The binder covers a mixed surface on an OmpA-like domain-containing protein from Acidithiobacillus thiooxidans: a stretch of sheet where hydrophobic side chains sit among basic ones, a loop carrying a phenylalanine, and a neighbouring helix. All structures and binding effects described here are computed, not measured, and may be mistaken.

The target, possibly one domain of the full protein: MIAQITYAHHIDTPGHSSGNGIEVRRSDNWILGAAQAVTVFIVEPESFGTEWKRALTLYFPFNSAKLTETQIREIGNLPLSAHYRIVGSASYPGSDRYNYELGLHRSQAVASLLKKAHARISVMVVSLGNAFASPQKDRFGKDQKAVVQIPGK

The starting design, an 80-residue helical minibinder: MEELEEELEDQIIELFIRFIYIASNQESVFDEILDQAIEILKKKMGDSEKEEDLKEKHKKILSNIEMNLEYIKKQEEKKS

The two are predicted to dock like this:
Amino acid sequence: MIAQITYAHHIDTPGHSSGNGIEVRRSDNWILGAAQAVTVFIVEPESFGTEWKRALTLYFPFNSAKLTETQIREIGNLPLSAHYRIVGSASYPGSDRYNYELGLHRSQAVASLLKKAHARISVMVVSLGNAFASPQKDRFGKDQKAVVQIPGK
Amino acid sequence: MEELEEELEDQIIELFIRFIYIASNQESVFDEILDQAIEILKKKMGDSEKEEDLKEKHKKILSNIEMNLEYIKKQEEKKS
């Protein structure tokens, strides 16, 4: 592991001005640039295996993990899959623990519905809390969500 | 533009889940990987003021990974 990480770091010395990290010169998108850089170093050797695809994004009001009737229907209309990953997140304000729990509750709400509908599925629940949240108030709503992923073809 | 943002976010999600997996098996190696990623981001940004923001982000990411590990361990205990 350590030797492989060191090797990946040296291999991936990009021409610094190339790539779309440049359009994140908008300082409010620095999180996207950071994630792209880390992805290159950690994921580059081989794919992690299954390619996961976004199947649904559910947005929540501030401090809420309650699903609406429309969202319940959207979850029920998801493609059938043996495996789901549900990633909850929260907006910037608040403590790390509080926002982790909020993101967890959002992903758990979705997982509970999927498990009720399908007896033999695998559902992974993850919370990002506010670890990747934008500090800009006009972007808070974009981080108040749960993302549902299923395996790609 | 929204589709590109979603694709990058999905890469972040995948990276984060991979961090959780590595940390559950090799916790010390994970810290080193994240430190190397932060150093690359510093070079890419070139601004010392943003360096402090990156270090704070690093701490948030580590704290969040630990909370997810706590959750997973608790779920495994409930099954036993």

The binder's first helix crosses the sheet, pairing acidic side chains with target Arg54, Arg85 and Lys145 and resting hydrophobic ones on Val87, Val126 and Leu128. Its third helix runs past target Ala131 toward Asp96, Tyr100 and Leu104. Both helices touch target Phe132. Each step makes one or more swaps in the parent, the best design up to that point.

The first step combines Ile13Tyr, Ile33Val, Lys57Trp and Asn68Ile, and predicted affinity decreases. In the parent, Ile13 rests on target Val87, while Lys57 and Asn68 hydrogen-bond to the target backbone at Ala131 and Ser127; Ile33 has no lasting contact. The variant cannot be placed reliably, so its contacts are unknown. Crowding at position 13 or the loss of polar partners for the backbone could be responsible.

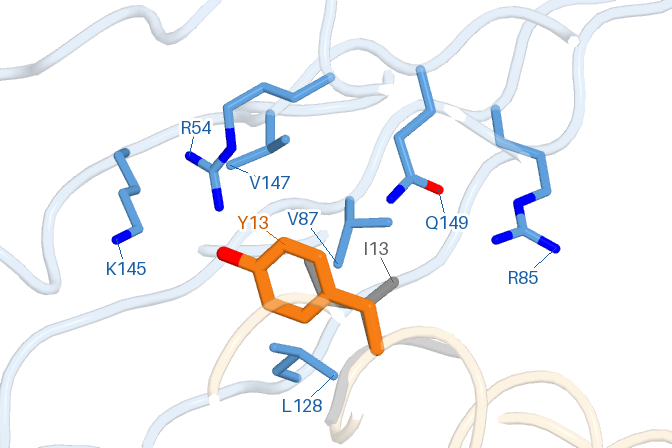
Ile13Tyr near target Val87, Leu128 and Lys145, with the old side chain in gray, the new one in orange and target residues in blue. In every panel, a dashed line is a polar contact in that particular model; the discussion ignores those that don't recur across predictions.

Gln36Tyr leaves predicted binding about the same. The binder shifts on the target, but neither side chain at this second-helix position finds a stable partner, so the ring has no evident work to do.

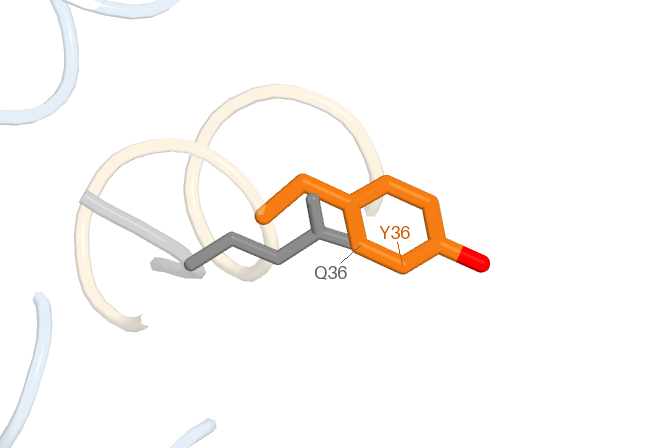
Gln36Tyr, with no target residue close enough to show.

Together, Glu6Trp, Ile12Trp, Ile13Asn and Asn64Leu make little difference to predicted affinity. Trp6 keeps contact with target Arg54 and adds Thr57, Trp12 stays on Phe132, and Asn13 meets Leu128 instead of Val87. Leu64 gives up hydrogen bonds to the target backbone at Ser127 and Leu128 but reaches Tyr100. Elsewhere, contacts with target Met124, Val126 and Gln108 disappear, so gains and losses may cancel.

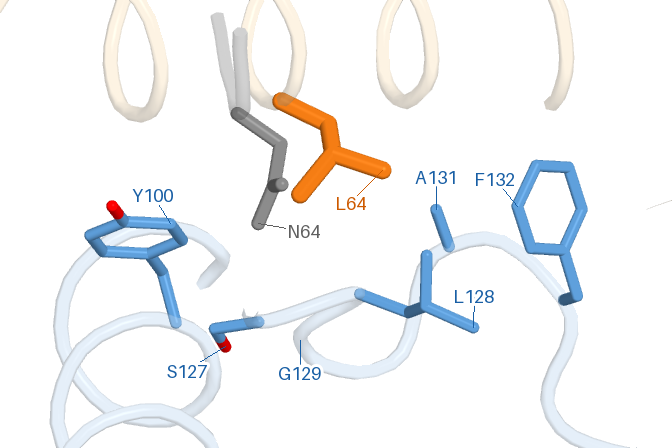
Asn64Leu among target Tyr100, Ser127, Leu128 and Ala131.

The variant with Val29Ile, Asn64Val, Asn68Phe and Glu70Tyr is a much poorer predicted binder. Val29 only grazes the target, but both asparagines hydrogen-bond to its backbone and Glu70 pairs with its Arg97. No dependable pose emerges. Removing so much polar anchoring from the third helix is a plausible cause, though the swaps cannot be separated.

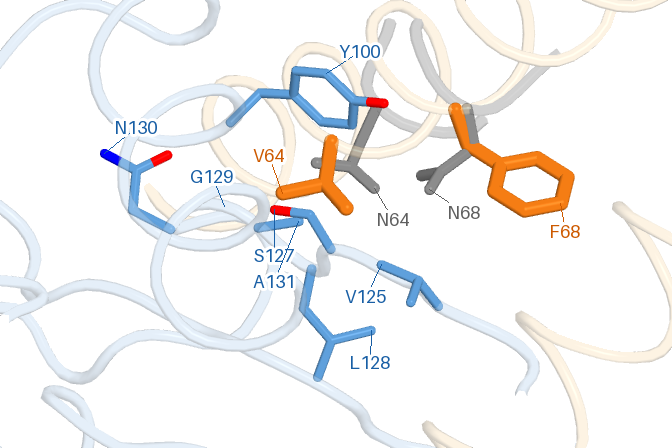
Asn64Val and Asn68Phe near target Tyr100, Ser127 and Leu128.

With Gln36Ala, predicted affinity holds roughly level. Alanine makes no persistent target contact either, and side-chain size seems to matter little here.

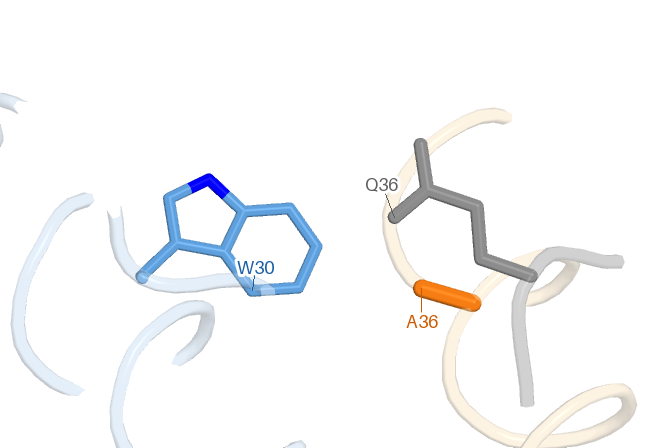
Gln36Ala near target Trp30.

Met45Leu is expected neither to help nor to hurt. The pose moves, but this second-helix position stays out of regular contact with the target before and after.

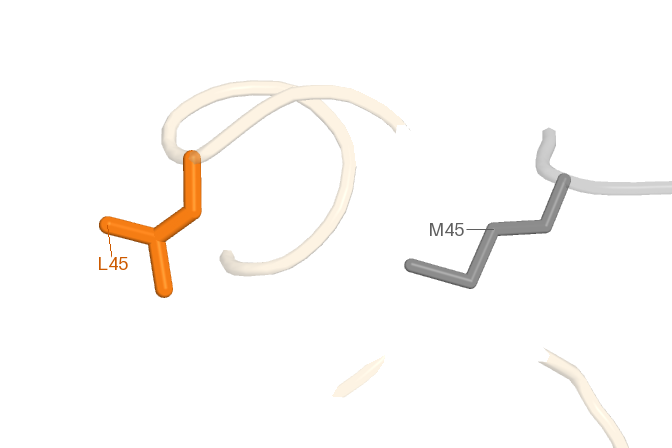
Met45Leu, with no target residue within range of the view.

Met1Tyr, Lys60Asn, Met67Val and Asn68Tyr are jointly predicted to diminish binding sharply. Met1 lies off the interface. In the parent, Lys60 forms a salt bridge with target Asp96, Met67 lies against Asp96, Arg97 and Tyr100, and Asn68 bonds to the Ser127 backbone. The variant has no trustworthy placement. Valine is short and poorly suited to a helix, which may contribute. This step also shares the loss of Asn68 with the earlier unplaced variants, making that residue a suspect without isolating it.

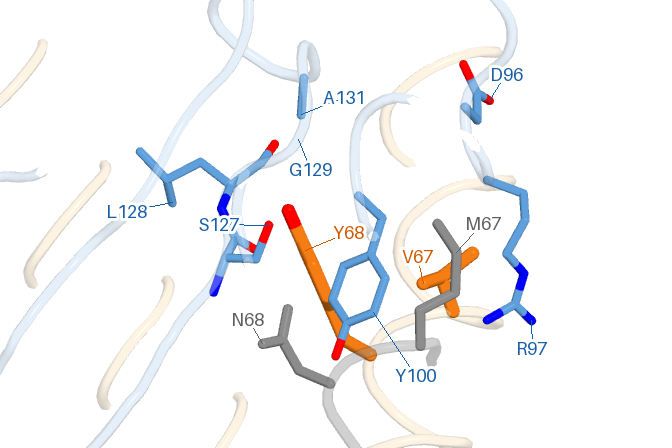
Met67Val and Asn68Tyr beside target Asp96, Arg97, Tyr100 and Ser127.

Ile40Phe, Lys60Leu, Ser63His and Glu70Asp leave predicted affinity essentially unchanged. Leu60 trades the salt bridge with target Asp96 for packing on Asp96 and Asn130, while His63 hydrogen-bonds to the aspartate that serine only brushed. The shorter Asp70 loses target Arg97, and position 40 stays clear of the interface. Neither salt bridge appears essential, although the histidine may be compensating.

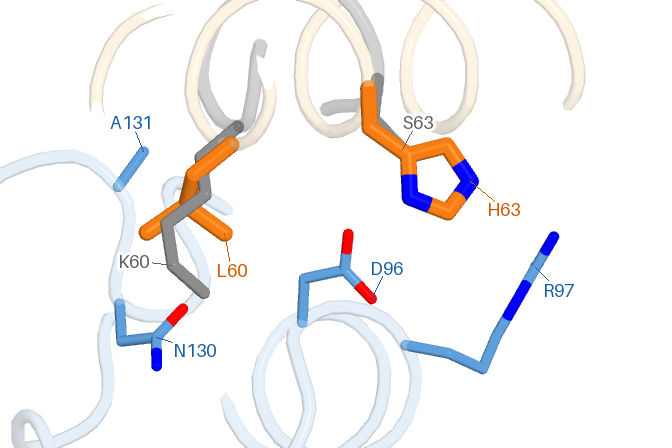
Lys60Leu and Ser63His near target Asp96, Asn130 and Ala131.

Glu14Gln is about as good a predicted binder as the parent. The glutamate lies on target Phe48 and pairs with Arg85, whereas neutral glutamine only skims Arg85. That charge pair seems to contribute little, perhaps because water competes for it.

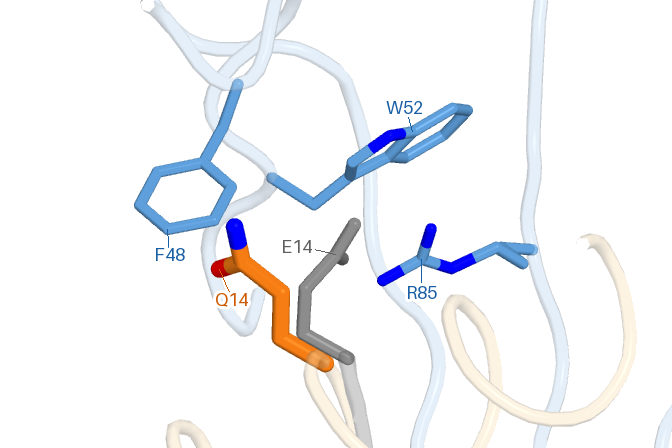
Glu14Gln beside target Phe48, Trp52 and Arg85.

Glu6Lys is expected to hurt binding. Glu6 lies against target Arg54, which lysine scarcely reaches. The binder shifts, gaining a contact between its Tyr21 and target Met124 but losing the pairing of its Glu5 with Lys142 and the packing of its Phe16 on Val126. Since tryptophan was tolerated here alongside other swaps, the likelier problem is a positive charge facing a basic patch, more than the loss of the acid.

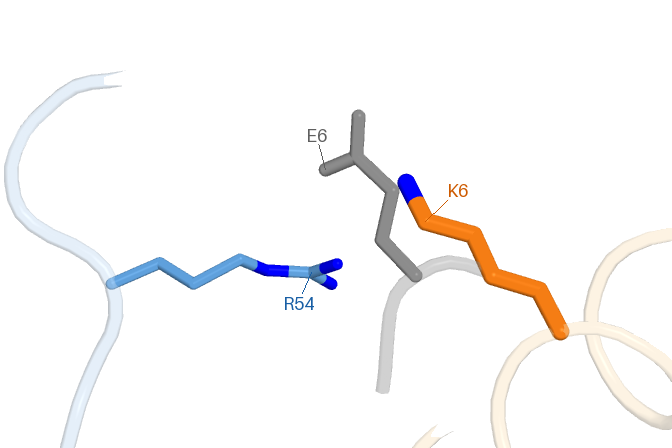
Glu6Lys next to target Arg54.

For Ile33Asn, predicted binding barely moves. Asparagine touches target Ala34, where isoleucine had no steady partner. The shifted binder picks up contacts with target Leu128 and Tyr92 while dropping others with Met124, Val126 and Gln108, apparently an even exchange.

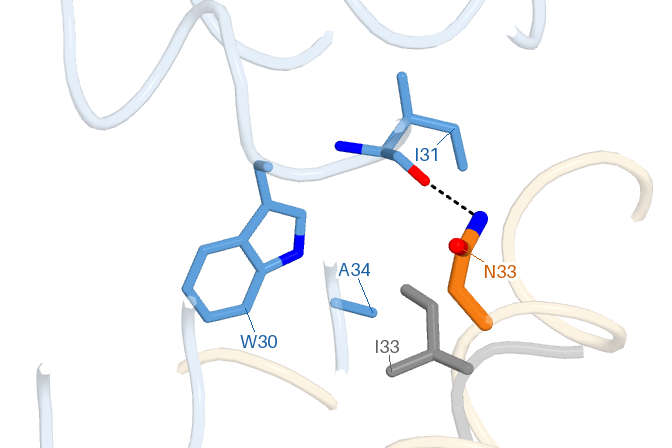
Ile33Asn near target Trp30, Ile31 and Ala34.

Glu32Gln likewise has no clear effect on predicted affinity. Neither side chain engages the target, and a new contact between binder Ile22 and target Ile42 brings no evident benefit.

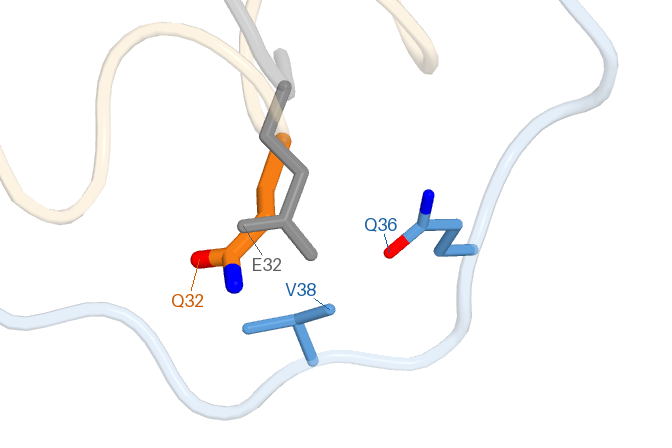
Glu32Gln near target Gln36 and Val38.

With Gln26Gly, predicted affinity increases greatly. Position 26, in the loop after the first helix, has no stable target contact in either form. The binder resettles, however: its Ser28 hydrogen-bonds to target Arg25, and its Val29 makes a backbone hydrogen bond with target Glu23. Meanwhile binder Arg18 leaves target Phe48, and Asn64 loses its bonds to the target backbone. Glycine permits backbone angles that other residues resist and may relax the turn, but the contacts alone do not explain so large a gain. This variant becomes the parent.

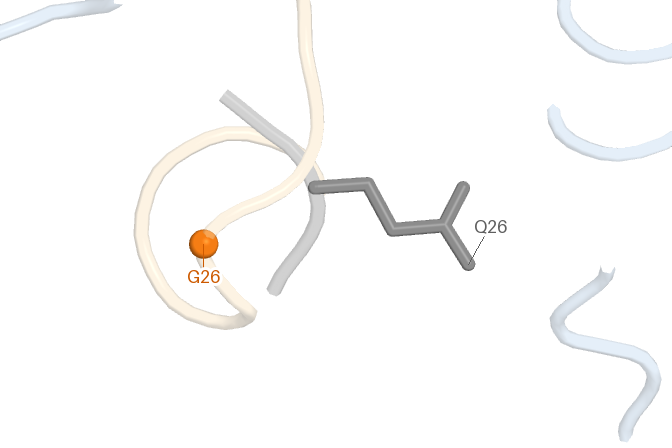
Gln26Gly, with no target residue near enough to appear.

Met45Leu, now made alongside Gly26, gives a better predicted binder. In this parent, Met45 reaches target Ala133 and Ser134. Leucine keeps only Ser134, but binder Ala37 comes to rest on target Phe132, while the Arg25 contacts and a contact with Phe48 fall away. The more compact side chain may let the second helix settle closer to the target loop. The same swap was neutral when position 45 was off the interface, so its value seems to depend on the pose. Leu45 is carried forward.

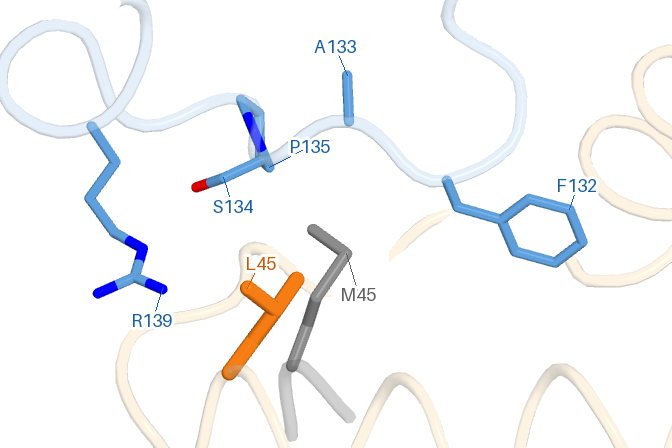
Met45Leu beside target Phe132, Ala133, Ser134 and Arg139.

Lys57Met is predicted to diminish binding. Lys57 has no consistent contact in this parent, and methionine only grazes target Ala131. Binder Ala37 slips off target Phe132, even as Glu2 gains a salt bridge with target Lys142 and Lys44 moves away from the like charge of target Arg139. The lost packing may outweigh those gains. Methionine also cannot donate the hydrogen bond to the Ala131 backbone that lysine makes in the starting design.

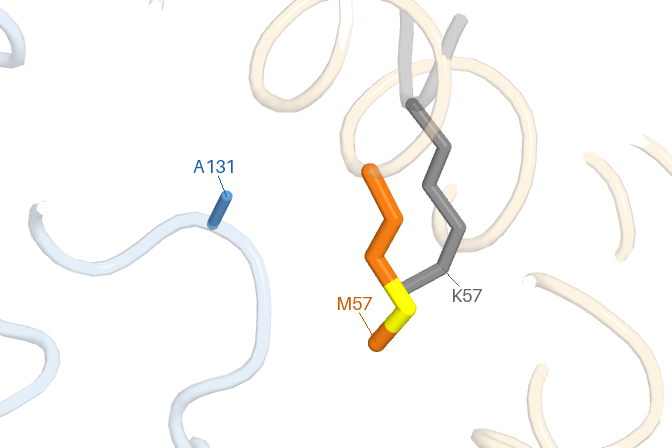
Lys57Met next to target Ala131.

Phe30Thr, Lys59Arg, Asn64Tyr and Glu76Ile together are predicted to boost binding. Positions 30 and 76 remain off the interface. Arg59 forms a salt bridge with target Asp96, which Lys59 did not, as Lys60 gives up its own; binder Glu5 also loses target Lys142. Where Asn64 made only glancing contacts, tyrosine fills the space between target Tyr100 and the loop from Leu128 to Ala131, hydrogen-bonding to Asn130 and to the backbone of Asp96 and Asn130. A ring with a polar tip suits this partly polar groove, and would offer more than the leucine or valine tried earlier. That makes Tyr64 a plausible contributor, though no variant tests it alone. All four swaps are kept.

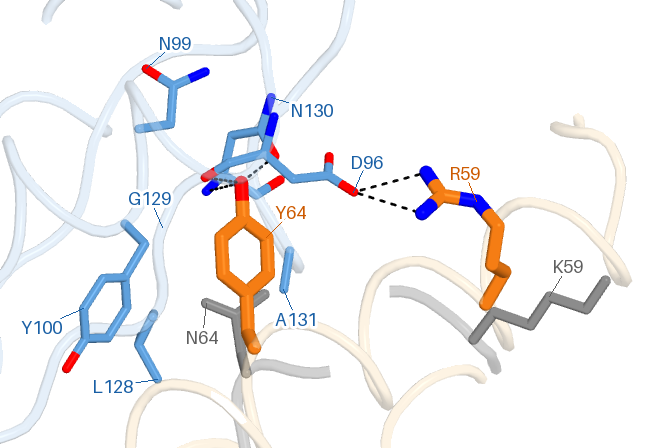
Asn64Tyr and Lys59Arg among target Asp96, Tyr100, Leu128 and Asn130.

The best design carries Gln26Gly, Phe30Thr, Met45Leu, Lys59Arg, Asn64Tyr and Glu76Ile. It is a far better predicted binder than the starting design, and its interface is modelled with confidence.

Its sequence: MEELEEELEDQIIELFIRFIYIASNGESVTDEILDQAIEILKKKLGDSEKEEDLKEKHRKILSYIEMNLEYIKKQIEKKS

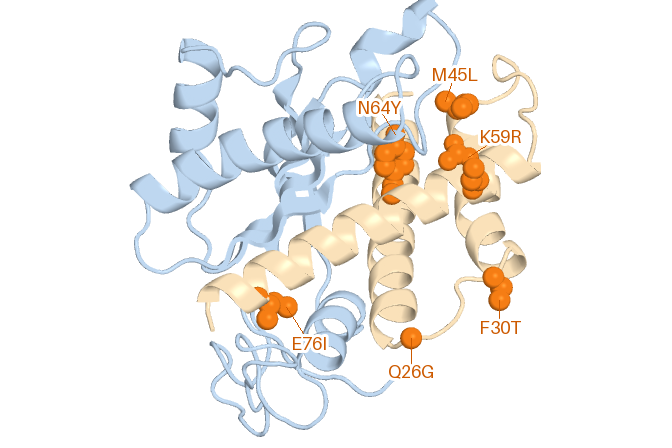
The whole final complex, with the target pale blue, the binder pale orange and side chains that differ from the start as orange spheres.

The predictions favor a binder that surrounds target Phe132 with hydrophobic side chains, here Ile12, Phe16, Ala37, Leu41 and Ile61, with Leu45 alongside on target Ser134. Binder Ile13, Phe16 and Ile17 cover the sheet at Val87, Val126 and Leu128. Around that core, acidic residues at binder positions 5, 9 and 10 meet target Arg139, Lys145 and Arg54, while the acid at 14 appears optional. Glycine at 26 is favored even without a target contact of its own.

Along the third helix, the preferred design has Tyr64 in the groove beside target Tyr100, Arg59 facing Asp96, Met67 on Tyr100, and Tyr71 against Leu104 and Gln108. Lys57 and Asn68 serve as hydrogen-bond partners for the target backbone. The predictions argue against a positive charge at binder position 6, against methionine at 57 and, less certainly, against hydrophobic or aromatic replacements for Asn68, especially when several third-helix anchors change at once.